# Side-chain changes in a nanobody designed against a Pseudomonas thioesterase

The target is a thioesterase from an unclassified Pseudomonas, possibly a single domain of it: MDRNTFTPEQIIEASEALIHRRPIIVRRQVRWGDCDPAQVVYTPRFAEYAVAAAAFFFDDVFGKAFIARRADKSFGYPLRALSFEFEKSLTPHELFDMRVEVSAIRSRTFELTITGLRLDGEVAFRCLFVPICIAVDERRALPLPAEVRTALEEYMAECTTA

The starting nanobody, numbered sequentially along its chain, is: QVQLVESGGGLAQAGGSLRLSCAASGRISSDDTMAWFRQPPGKEREFVAAGLGGFRRTYYADSVKGRFTISRDNAKNTVYLQMNSLKPEDTAVYYCAAFRFDRAWFGYETAYWGQGTQVTVSS

Structure prediction before any mutation:
């Protein structure tokens, strides 16, 4: 099996799946419960979509390095900022993709651009997703750990390779 | 809180096989990572294999790739490590670990570790 793809049963079980790695692309099905009575996605639900795409990104990009080094201290990356520009509606049962790109790496934060794409290629939304590195026990902002910075830089390089 | 209990260790001959089990006694979220580590005699604990929740990928240390397979039975809340083509250098105490991922923090909290199970591979 190609290590960059997932089986159909993973999609059915989760309503979301990682379908591409560089860049990370997460495919998701709009659930009826995501929609308002006008049968379009309820605006706050888009924050949950962005969070889901970011979760796949964190797991794929940082998971191996974190696990391999036996992390014994908890760090978190809660959001410092989240913003959306909405372009097209999404409707019940619609499949759409979220493409995750790293658009900036700073001292304590980094920026993800998460683009929601309808399967016909139209942009549904653009999201700027800005996590900040926090030590869980100290509740204090920290510089990005070197391994996290390196992983982000490698991701950017891999996404631009022809 | 999660408790992890390993079993299935023992003595094997080089070229043989063993299957390790890790039973979890708490809820394991689809975002959690389950992993196997090992500590060879006189060495630090080292990564062996990881399985990200039921919808993600598996990762292996280069030294075991192609020989070991991590798998999960969600109904039994159990993680397995199938160890084939065993070598004397696979001798170690094997530990199961769970790394809890939290979408509110986008981070891994303190890992939960099992007590370990001994694997000894004789030549």
């Amino acid at each position: 099996m190609d290590r960059n793809t997932f089986t159909p049963e993973q999609i059915i079980e989760a309503s979301e799946a990682l379908i591409h790695r560089r860049p990370i692309i997460v495919r998701r099905q709009v659930r009826w419960g995501d929609c308002d009575p006008a049968q379009v996605v309820y605006t706050p639900r888009f924050a949950e979509y962005a969070v889901a795409a970011a979760a796949f990104f964190f797991d794929d990009v940082f998971g191996k390095a974190f696990i391999a080094r036996r992390a014994d201290k908890s760090f978190g990356y809660p959001l410092r900022a989240l913003s959306f520009e909405f372009e097209k509606s999404l409707t019940p049962h619609e499949l759409f993709d979220m493409r995750v790109e790293v658009s900036a790496i700073r001292s304590r934060t980094f920026e993800l651009t998460i683009t929601g794409l309808r399967l016909d290629g139209e942009v549904a939304f653009r999201c700027l997703f800005v996590p900040i590195c926090i030590a869980v026990d100290e509740r204090r902002a920290l510089p990005l750990p070197a391994e996290v910075r390196t992983a982000l830089e490698e991701y950017m390089a891999e996404c631009t390779t022809a | 809180q999660v408790q992890l209990v390993e079993s299935g260790g023992g003595l094997a001959q080089a070229g043989g096989s063993l299957r390790l089990s890790c039973a979890a006694s708490g809820r394991i979220s689809s975002d959690d990572t389950m992993a196997w580590f090992r500590q060879p005699p006189g060495k630090e604990r080292e990564f062996v294999a990881a399985g990200l929740g039921g919808f993600r990928r598996t990762y292996y240390a280069d030294s075991v790739k192609g020989r070991f397979t991590i798998s999960r039975d969600n109904a039994k809340n159990t993680v397995y490590l199938q160890m084939n083509s065993l070598k004397p250098e696979d001798t170690a105490v094997y530990y199961c670990a769970a790394f809890r991922f939290d979408r509110a923090w986008f981070g891994y909290e303190t890992a939960y570790w099992g007590q370990g199970t001994q694997v000894t591979v004789s030549s």

All structures here are computational predictions, and each outcome is calculated from the modelled interface rather than measured.

## Round 1: L52F/G53R/F55G

The CDR2 mutations L52F/G53R/F55G underperform the starting design in silico. Binder L52 originally rests against target D59, while binder G53 and F55 make no lasting contact. The variant cannot be placed reliably on the target, so contacts do not explain the loss. The starting sequence remains the working design.

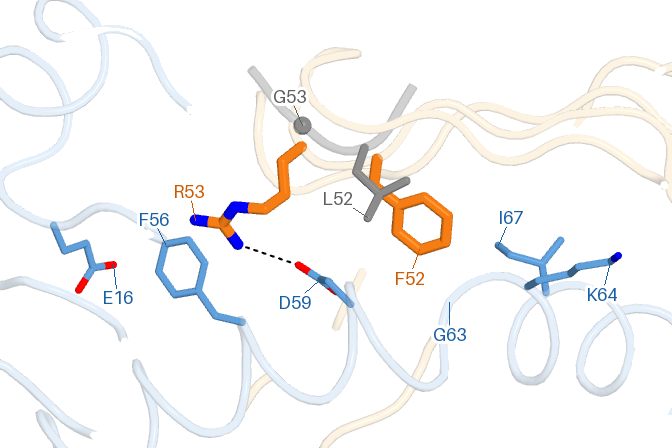
L52F and G53R near target F56, D59, G63 and I67, with old side chains in gray, new ones in orange and target residues in blue. In every panel, a dashed line is a polar contact in that particular model; only those that persist from model to model count as bonds in the text.

## Round 2: L52F/F101L/A111L

With L52F/F101L/A111L, predicted binding is improved. Binder F52 trades the leucine's contact with target D59 for G63 and I67, a less polar surface that plausibly suits an aromatic ring. In CDR3, L101 keeps the contacts with target A55 and F58, and position 111 stays uninvolved. Binder Y108 also gains target G63, while R56 loses target F56 and its salt bridge to D59. No single mutation can be credited, and all three enter the working design.

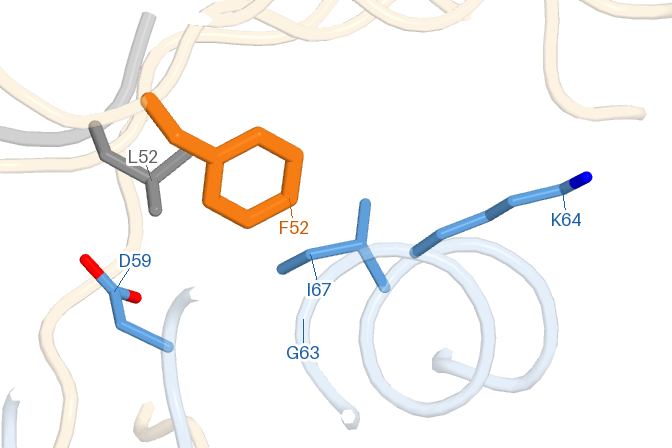
L52F beside target D59, G63, K64 and I67.

## Round 3: L101F/A104G/W105T

L101F/A104G/W105T, all in CDR3, gives a predicted loss and is dropped. Binder T105 retains the main-chain hydrogen bond to target Y77 but loses the tryptophan's packing against loop residues G76, P78 and I134, the likeliest cause. Position 101 keeps its partners, and G104 gives up only a glancing contact with target P78. A new salt bridge from binder R57 to target D59 does not compensate.

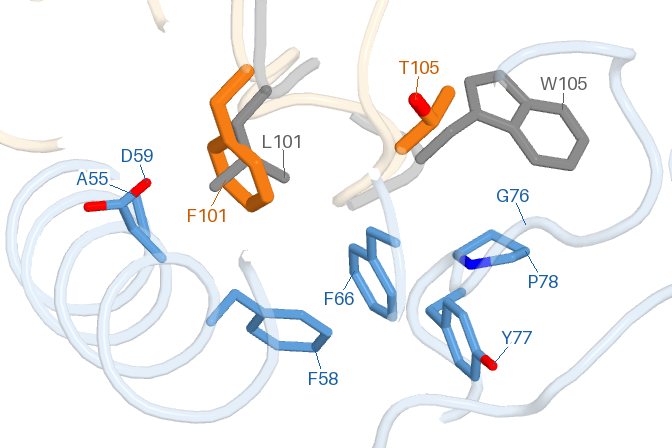
W105T and L101F with target A55, F58, G76, Y77 and P78.

## Round 4: F52Y/R103K/Y108H

Predicted binding is sharply reduced by F52Y/R103K/Y108H, and no dependable pose emerges. In the working design, which is retained, binder F52 and Y108 both lie against target G63 and I67, and Y108 hydrogen-bonds to D59. Binder R103 pairs with target E16 and packs along V51, A52 and A55. The substitutions look conservative, but each disturbs a contact residue and their effects cannot be separated.

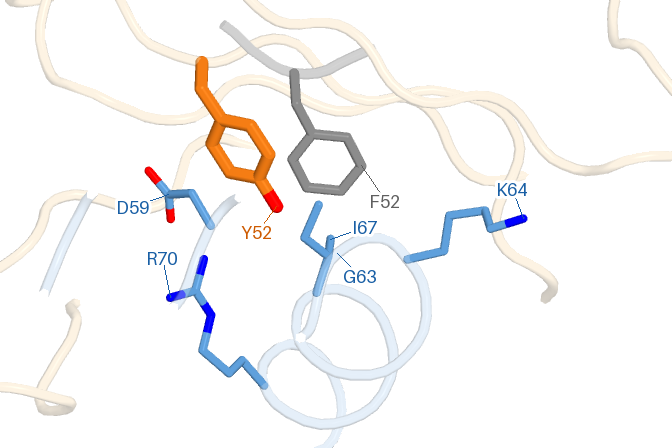
F52Y near target D59, G63, K64 and I67.

## Round 5: R57E/L101V/Y108H

R57E/L101V/Y108H underperforms badly in silico and is discarded, again without a reliable pose. Binder R57 in CDR2 sits between target R21 and D60, so reversing its charge could relieve one repulsion while replacing the D60 salt bridge with another. Valine shortens binder position 101, which touches target A55 and F58. Y108H is shared with the previous round, making it a suspect.

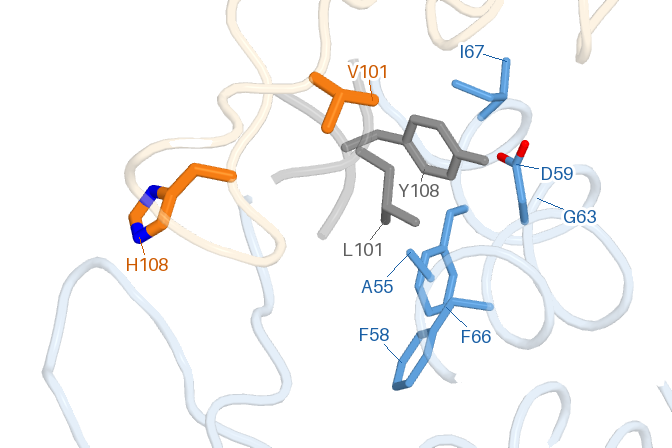
Y108H and L101V, overlaid on the earlier design's pose, with target A55, F58, D59, F66 and I67.

## Round 6: G53F/R57F/Y108F

The outcome of G53F/R57F/Y108F is a predicted loss. Binder F53 newly reaches target L18, F56 and D59, and F57 packs against L18 and R21. However, position 57 forfeits its salt bridge to target D60, and position 108 loses the D59 hydrogen bond and the I67 contact. Binder R103 also lets go of target E16 and V51. The added packing apparently cannot offset these losses, and the working design stands.

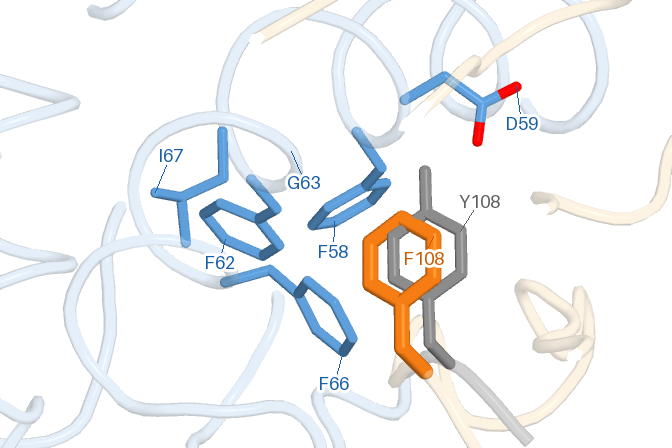
Y108F among target D59, G63, F66 and I67.

## Round 7: T110R

T110R alone reduces predicted binding. Binder T110, in CDR3, hydrogen-bonds to target loop residue R70, whereas the arginine merely grazes A71 and D72. Losing that bond, and perhaps bringing a positive charge near R70, would account for the result. Threonine is kept.

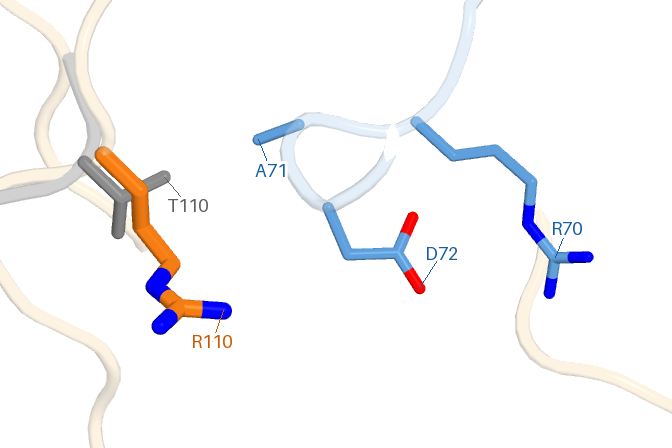
T110R beside target R70, A71 and D72.

## Round 8: Y108F

On its own, Y108F underperforms the working design in silico. The binder's ring still covers target G63, F66 and I67, but the hydrogen bond to D59 disappears, as does the contact between binder R103 and target V51. Since only a hydroxyl is removed, its bond to the aspartate probably matters. Tyrosine stays.

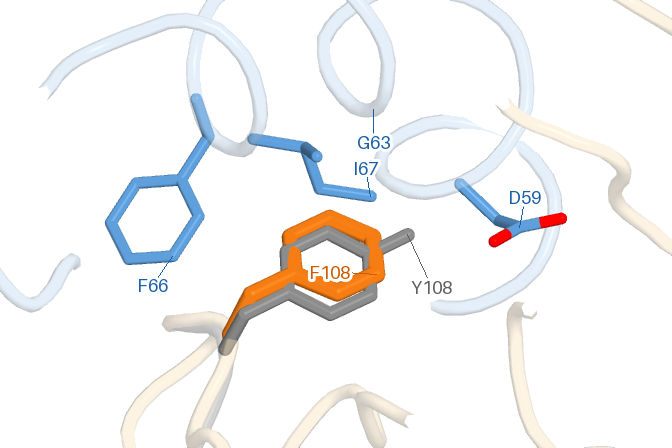
Y108F with target D59, G63, F66 and I67.

## Round 9: G53R/L101M/F106I

A large predicted loss follows G53R/L101M/F106I, which yields no trustworthy pose and is set aside. Binder F106, in CDR3, normally fills a hydrophobic pocket formed by target V51, A54, A55, F58, Y77 and F129. A smaller, branched isoleucine may fill it poorly, though the changes at the neighbouring contact residue L101 and the previously unengaged G53 could contribute.

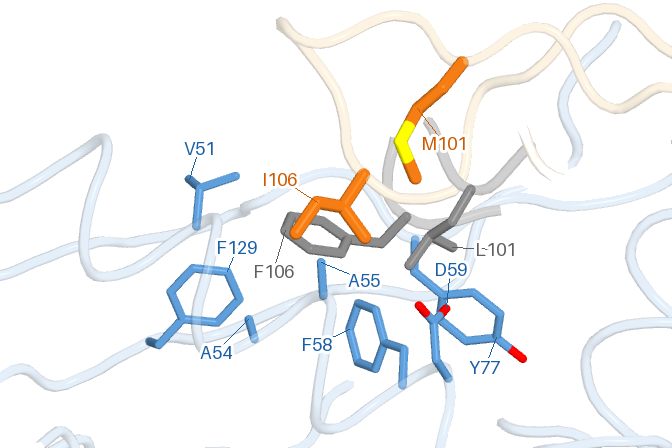
F106I and L101M with target V51, A54, A55, F58, Y77 and F129.

## Round 10: Y108I

Y108I greatly reduces predicted binding and is not kept. No reliable pose remains. Isoleucine offers neither the hydroxyl for target D59 nor the flat ring that lies across G63, F66 and I67. The loss exceeds that from Y108F, suggesting that ring shape matters in addition to the hydrogen bond.

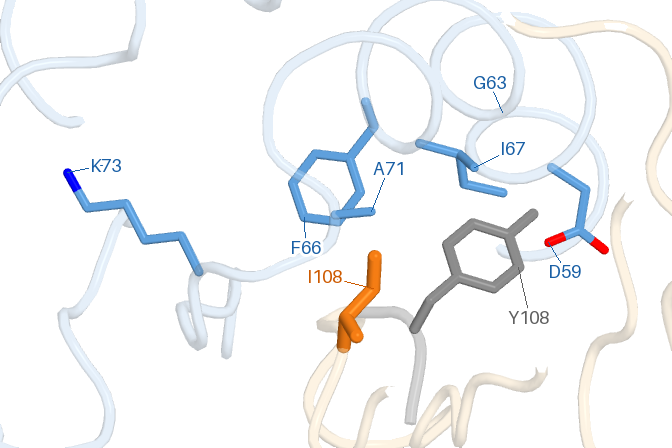
Y108I near target D59, G63, F66 and I67.

## Round 11: F106Q

The single mutation F106Q brings a severe predicted loss, and the binder can no longer be placed with confidence. Glutamine would put a polar amide in the pocket lined by target F58, Y77 and F129, probably shedding water without finding good hydrogen-bond partners. The working design keeps its phenylalanine.

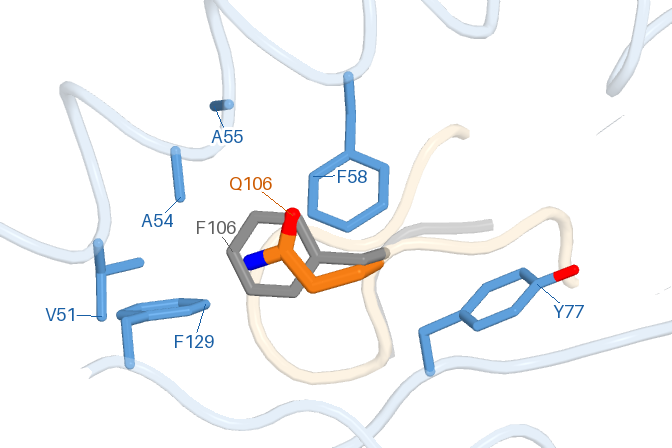
F106Q with target V51, A54, A55, F58, Y77 and F129.

## Round 12: G53R

G53R alone outperforms the working design in silico and is adopted. Where glycine made no stable contact, the binder's arginine forms a salt bridge with target D59, hydrogen-bonds to the A55 backbone and lies against F56. Its long chain and charged tip suit this partly hydrophobic, partly acidic helix face. The losses in rounds 1 and 9 therefore probably arise from the accompanying mutations or their combination with it.

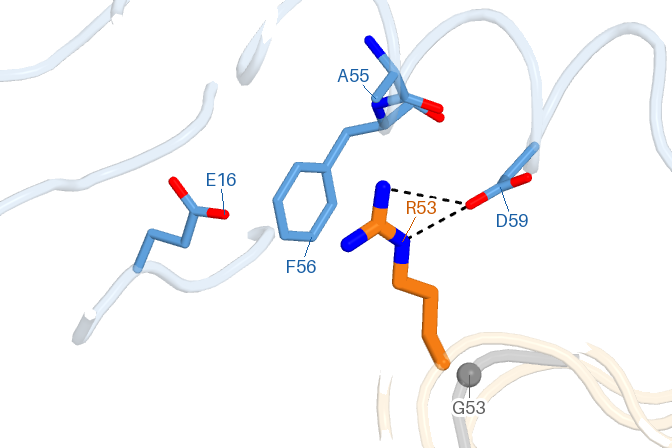
G53R with target E16, A55, F56 and D59.

## Round 13: Y59F/G107Y/E109R

Y59F/G107Y/E109R produces a predicted gain, and all three mutations are carried forward. Binder F59, in CDR2, loses the tyrosine's hydrogen bond to the target D60 backbone but packs against D60 and K64. In CDR3, Y107 brushes target F75, G76 and V136, where glycine brushed only F75, and position 109 still has no steady partner. These modest changes do not clearly explain the gain.

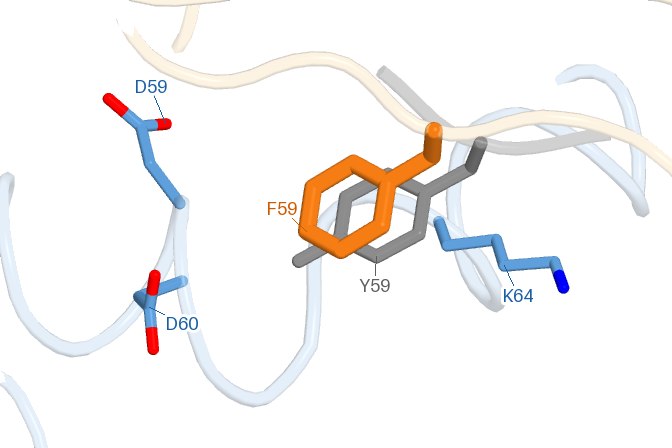
Y59F beside target D59, D60 and K64.

## Round 14: F59L/L101M/Y107F

For F59L/L101M/Y107F, predicted binding is much reduced, so the working design is unchanged. Binder L59 keeps target K64 but exchanges D60 for G63, M101 moves from target A55 to F58, and F107 settles against V136. Framework residues F47 and Y60 both lose their hold on target K64. The smaller residue at 59 may support this region less well, but its effect is not isolated.

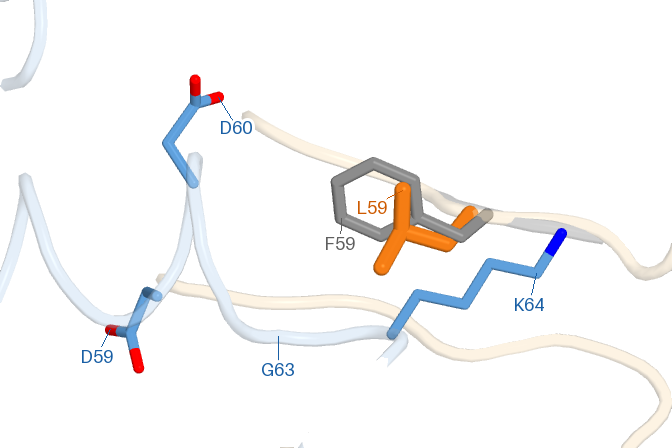
F59L with target D59, D60, G63 and K64.

## Round 15: F99Y/L101S/Y108P

F99Y/L101S/Y108P heavily underperforms in silico and is rejected, with no credible pose. It adds a hydroxyl to binder F99, which touches target I67, and places a small polar residue at 101, opposite target A55. Proline removes the ring and hydroxyl of binder Y108 and constrains the CDR3 backbone. Given round 10, that change alone might suffice.

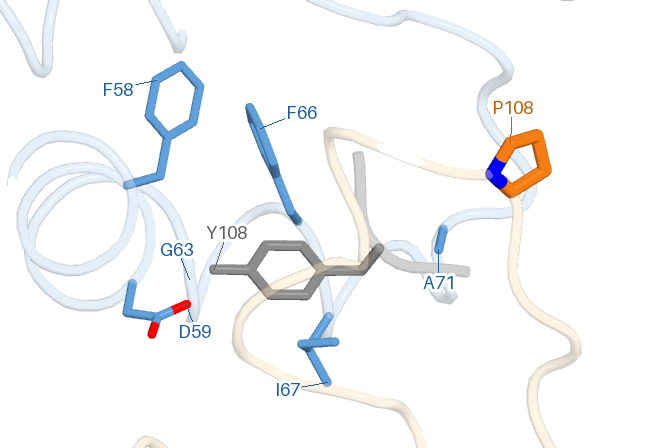
Y108P, overlaid on the earlier design's pose, with target D59, G63, F66 and I67.

## Round 16: R27P/F99G/F106L

R27P/F99G/F106L results in a large predicted loss and is not adopted. Binder R27, in CDR1, has no regular target contact, but F99 covers target I67 and F106 occupies the pocket at A54, F58, Y77 and F129. Removing both rings plausibly weakens separate hydrophobic patches at once, although the pose is too uncertain to confirm this.

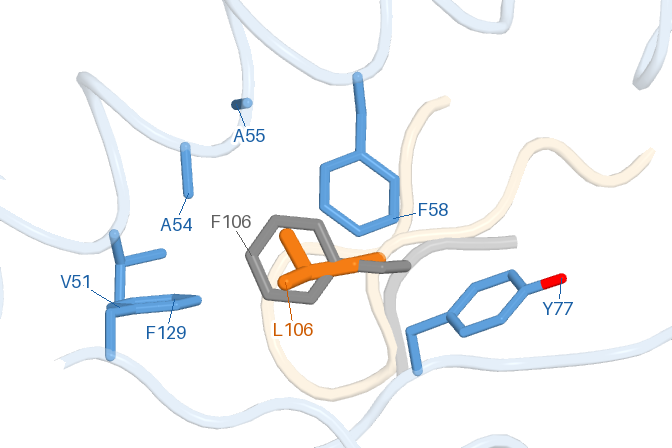
F106L with target A54, F58, Y77 and F129.

## Round 17: M34F/F59Y/W105G

Predicted binding falls steeply with M34F/F59Y/W105G, and the variant is dropped. Binder G105 preserves the main-chain bond to target Y77 but loses all packing against P78, I134, V136 and R139, echoing round 3. Binder Y59 hydrogen-bonds to the backbone of target D59 and D60, while position 34 stays out of contact. The pose shifts, separating binder Y60 from target K64 and Y108 from G63. The missing indole is the most plausible cause.

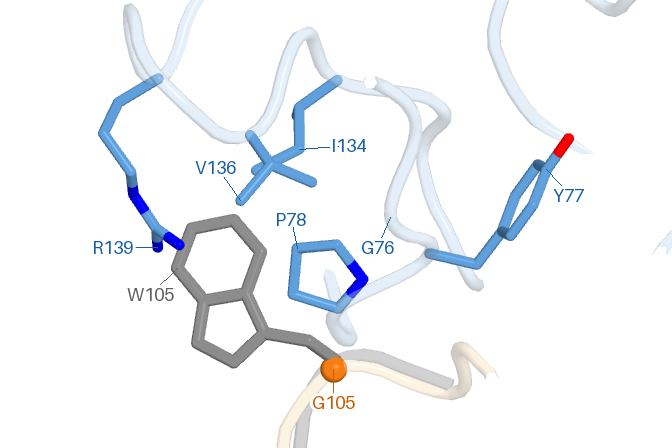
W105G with target Y77, P78, I134, V136 and R139.

## Round 18: F59D/F106L/Y107F

F59D/F106L/Y107F falls far short of the working design in silico. The binder's new aspartate at 59 hardly reaches target K64 and may be repelled by D60. Binder L106 stays in the pocket but loses target A54, while F107 packs against G76 and V136. Binder T33, L101 and R103 lose target I67, A55 and V51, respectively. New contacts from binder F37 to target A68, and from R56 to E16 and F56, do not compensate, and the mutations are discarded.

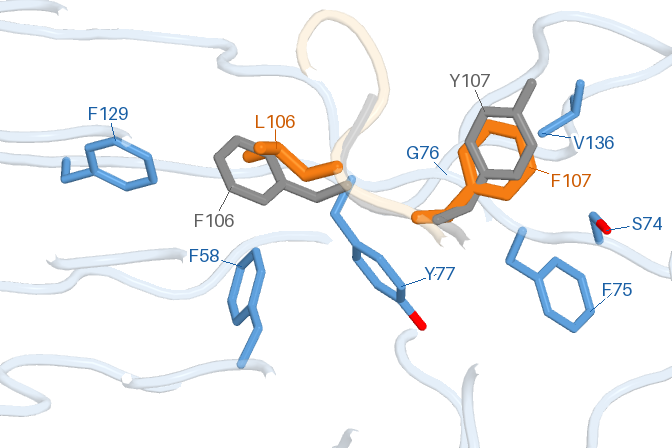
F106L and Y107F with target F58, G76, Y77, F129 and V136.

## The final design and what the target favors

The best design is that of round 13, carrying L52F/G53R/Y59F/F101L/G107Y/E109R/A111L. It far outperforms the start in silico and has a confidently predicted interface.

Its sequence is: QVQLVESGGGLAQAGGSLRLSCAASGRISSDDTMAWFRQPPGKEREFVAAGFRGFRRTFYADSVKGRFTISRDNAKNTVYLQMNSLKPEDTAVYYCAAFRLDRAWFYYRTLYWGQGTQVTVSS

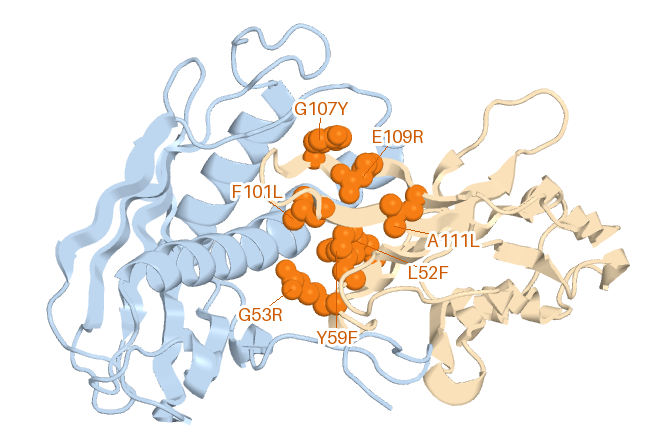
The whole final complex, with the target in pale blue, the binder in pale orange and side chains that differ from the start as orange spheres.

The predictions favor an interface carried by aromatic CDR3 residues. Binder position 106 suits phenylalanine in the pocket of target A54, F58, Y77 and F129. Position 108 suits tyrosine, with its ring on target G63, F66 and I67 and its hydroxyl on D59. Single mutations support both choices. Tryptophan at 105, covering target P78, I134 and V136, is also favored, though it is only ever replaced alongside other residues.

In CDR2, the best-supported addition is arginine at 53, paired with target D59. Phenylalanines at 52 and 59 and leucine at CDR3 position 101 belong to favorable combinations, without individual proof. Binder T33, F37, F47, F52 and F99 help Y108 enclose target I67, which argues for keeping that surface largely nonpolar.

The predictions disfavor polar or smaller aliphatic residues at 106, any tested replacement of Y108, small residues at 105, and arginine in place of T110 near target R70. Added hydrophobic contact is not expected to be enough when it costs the polar bonds to target D59 and D60.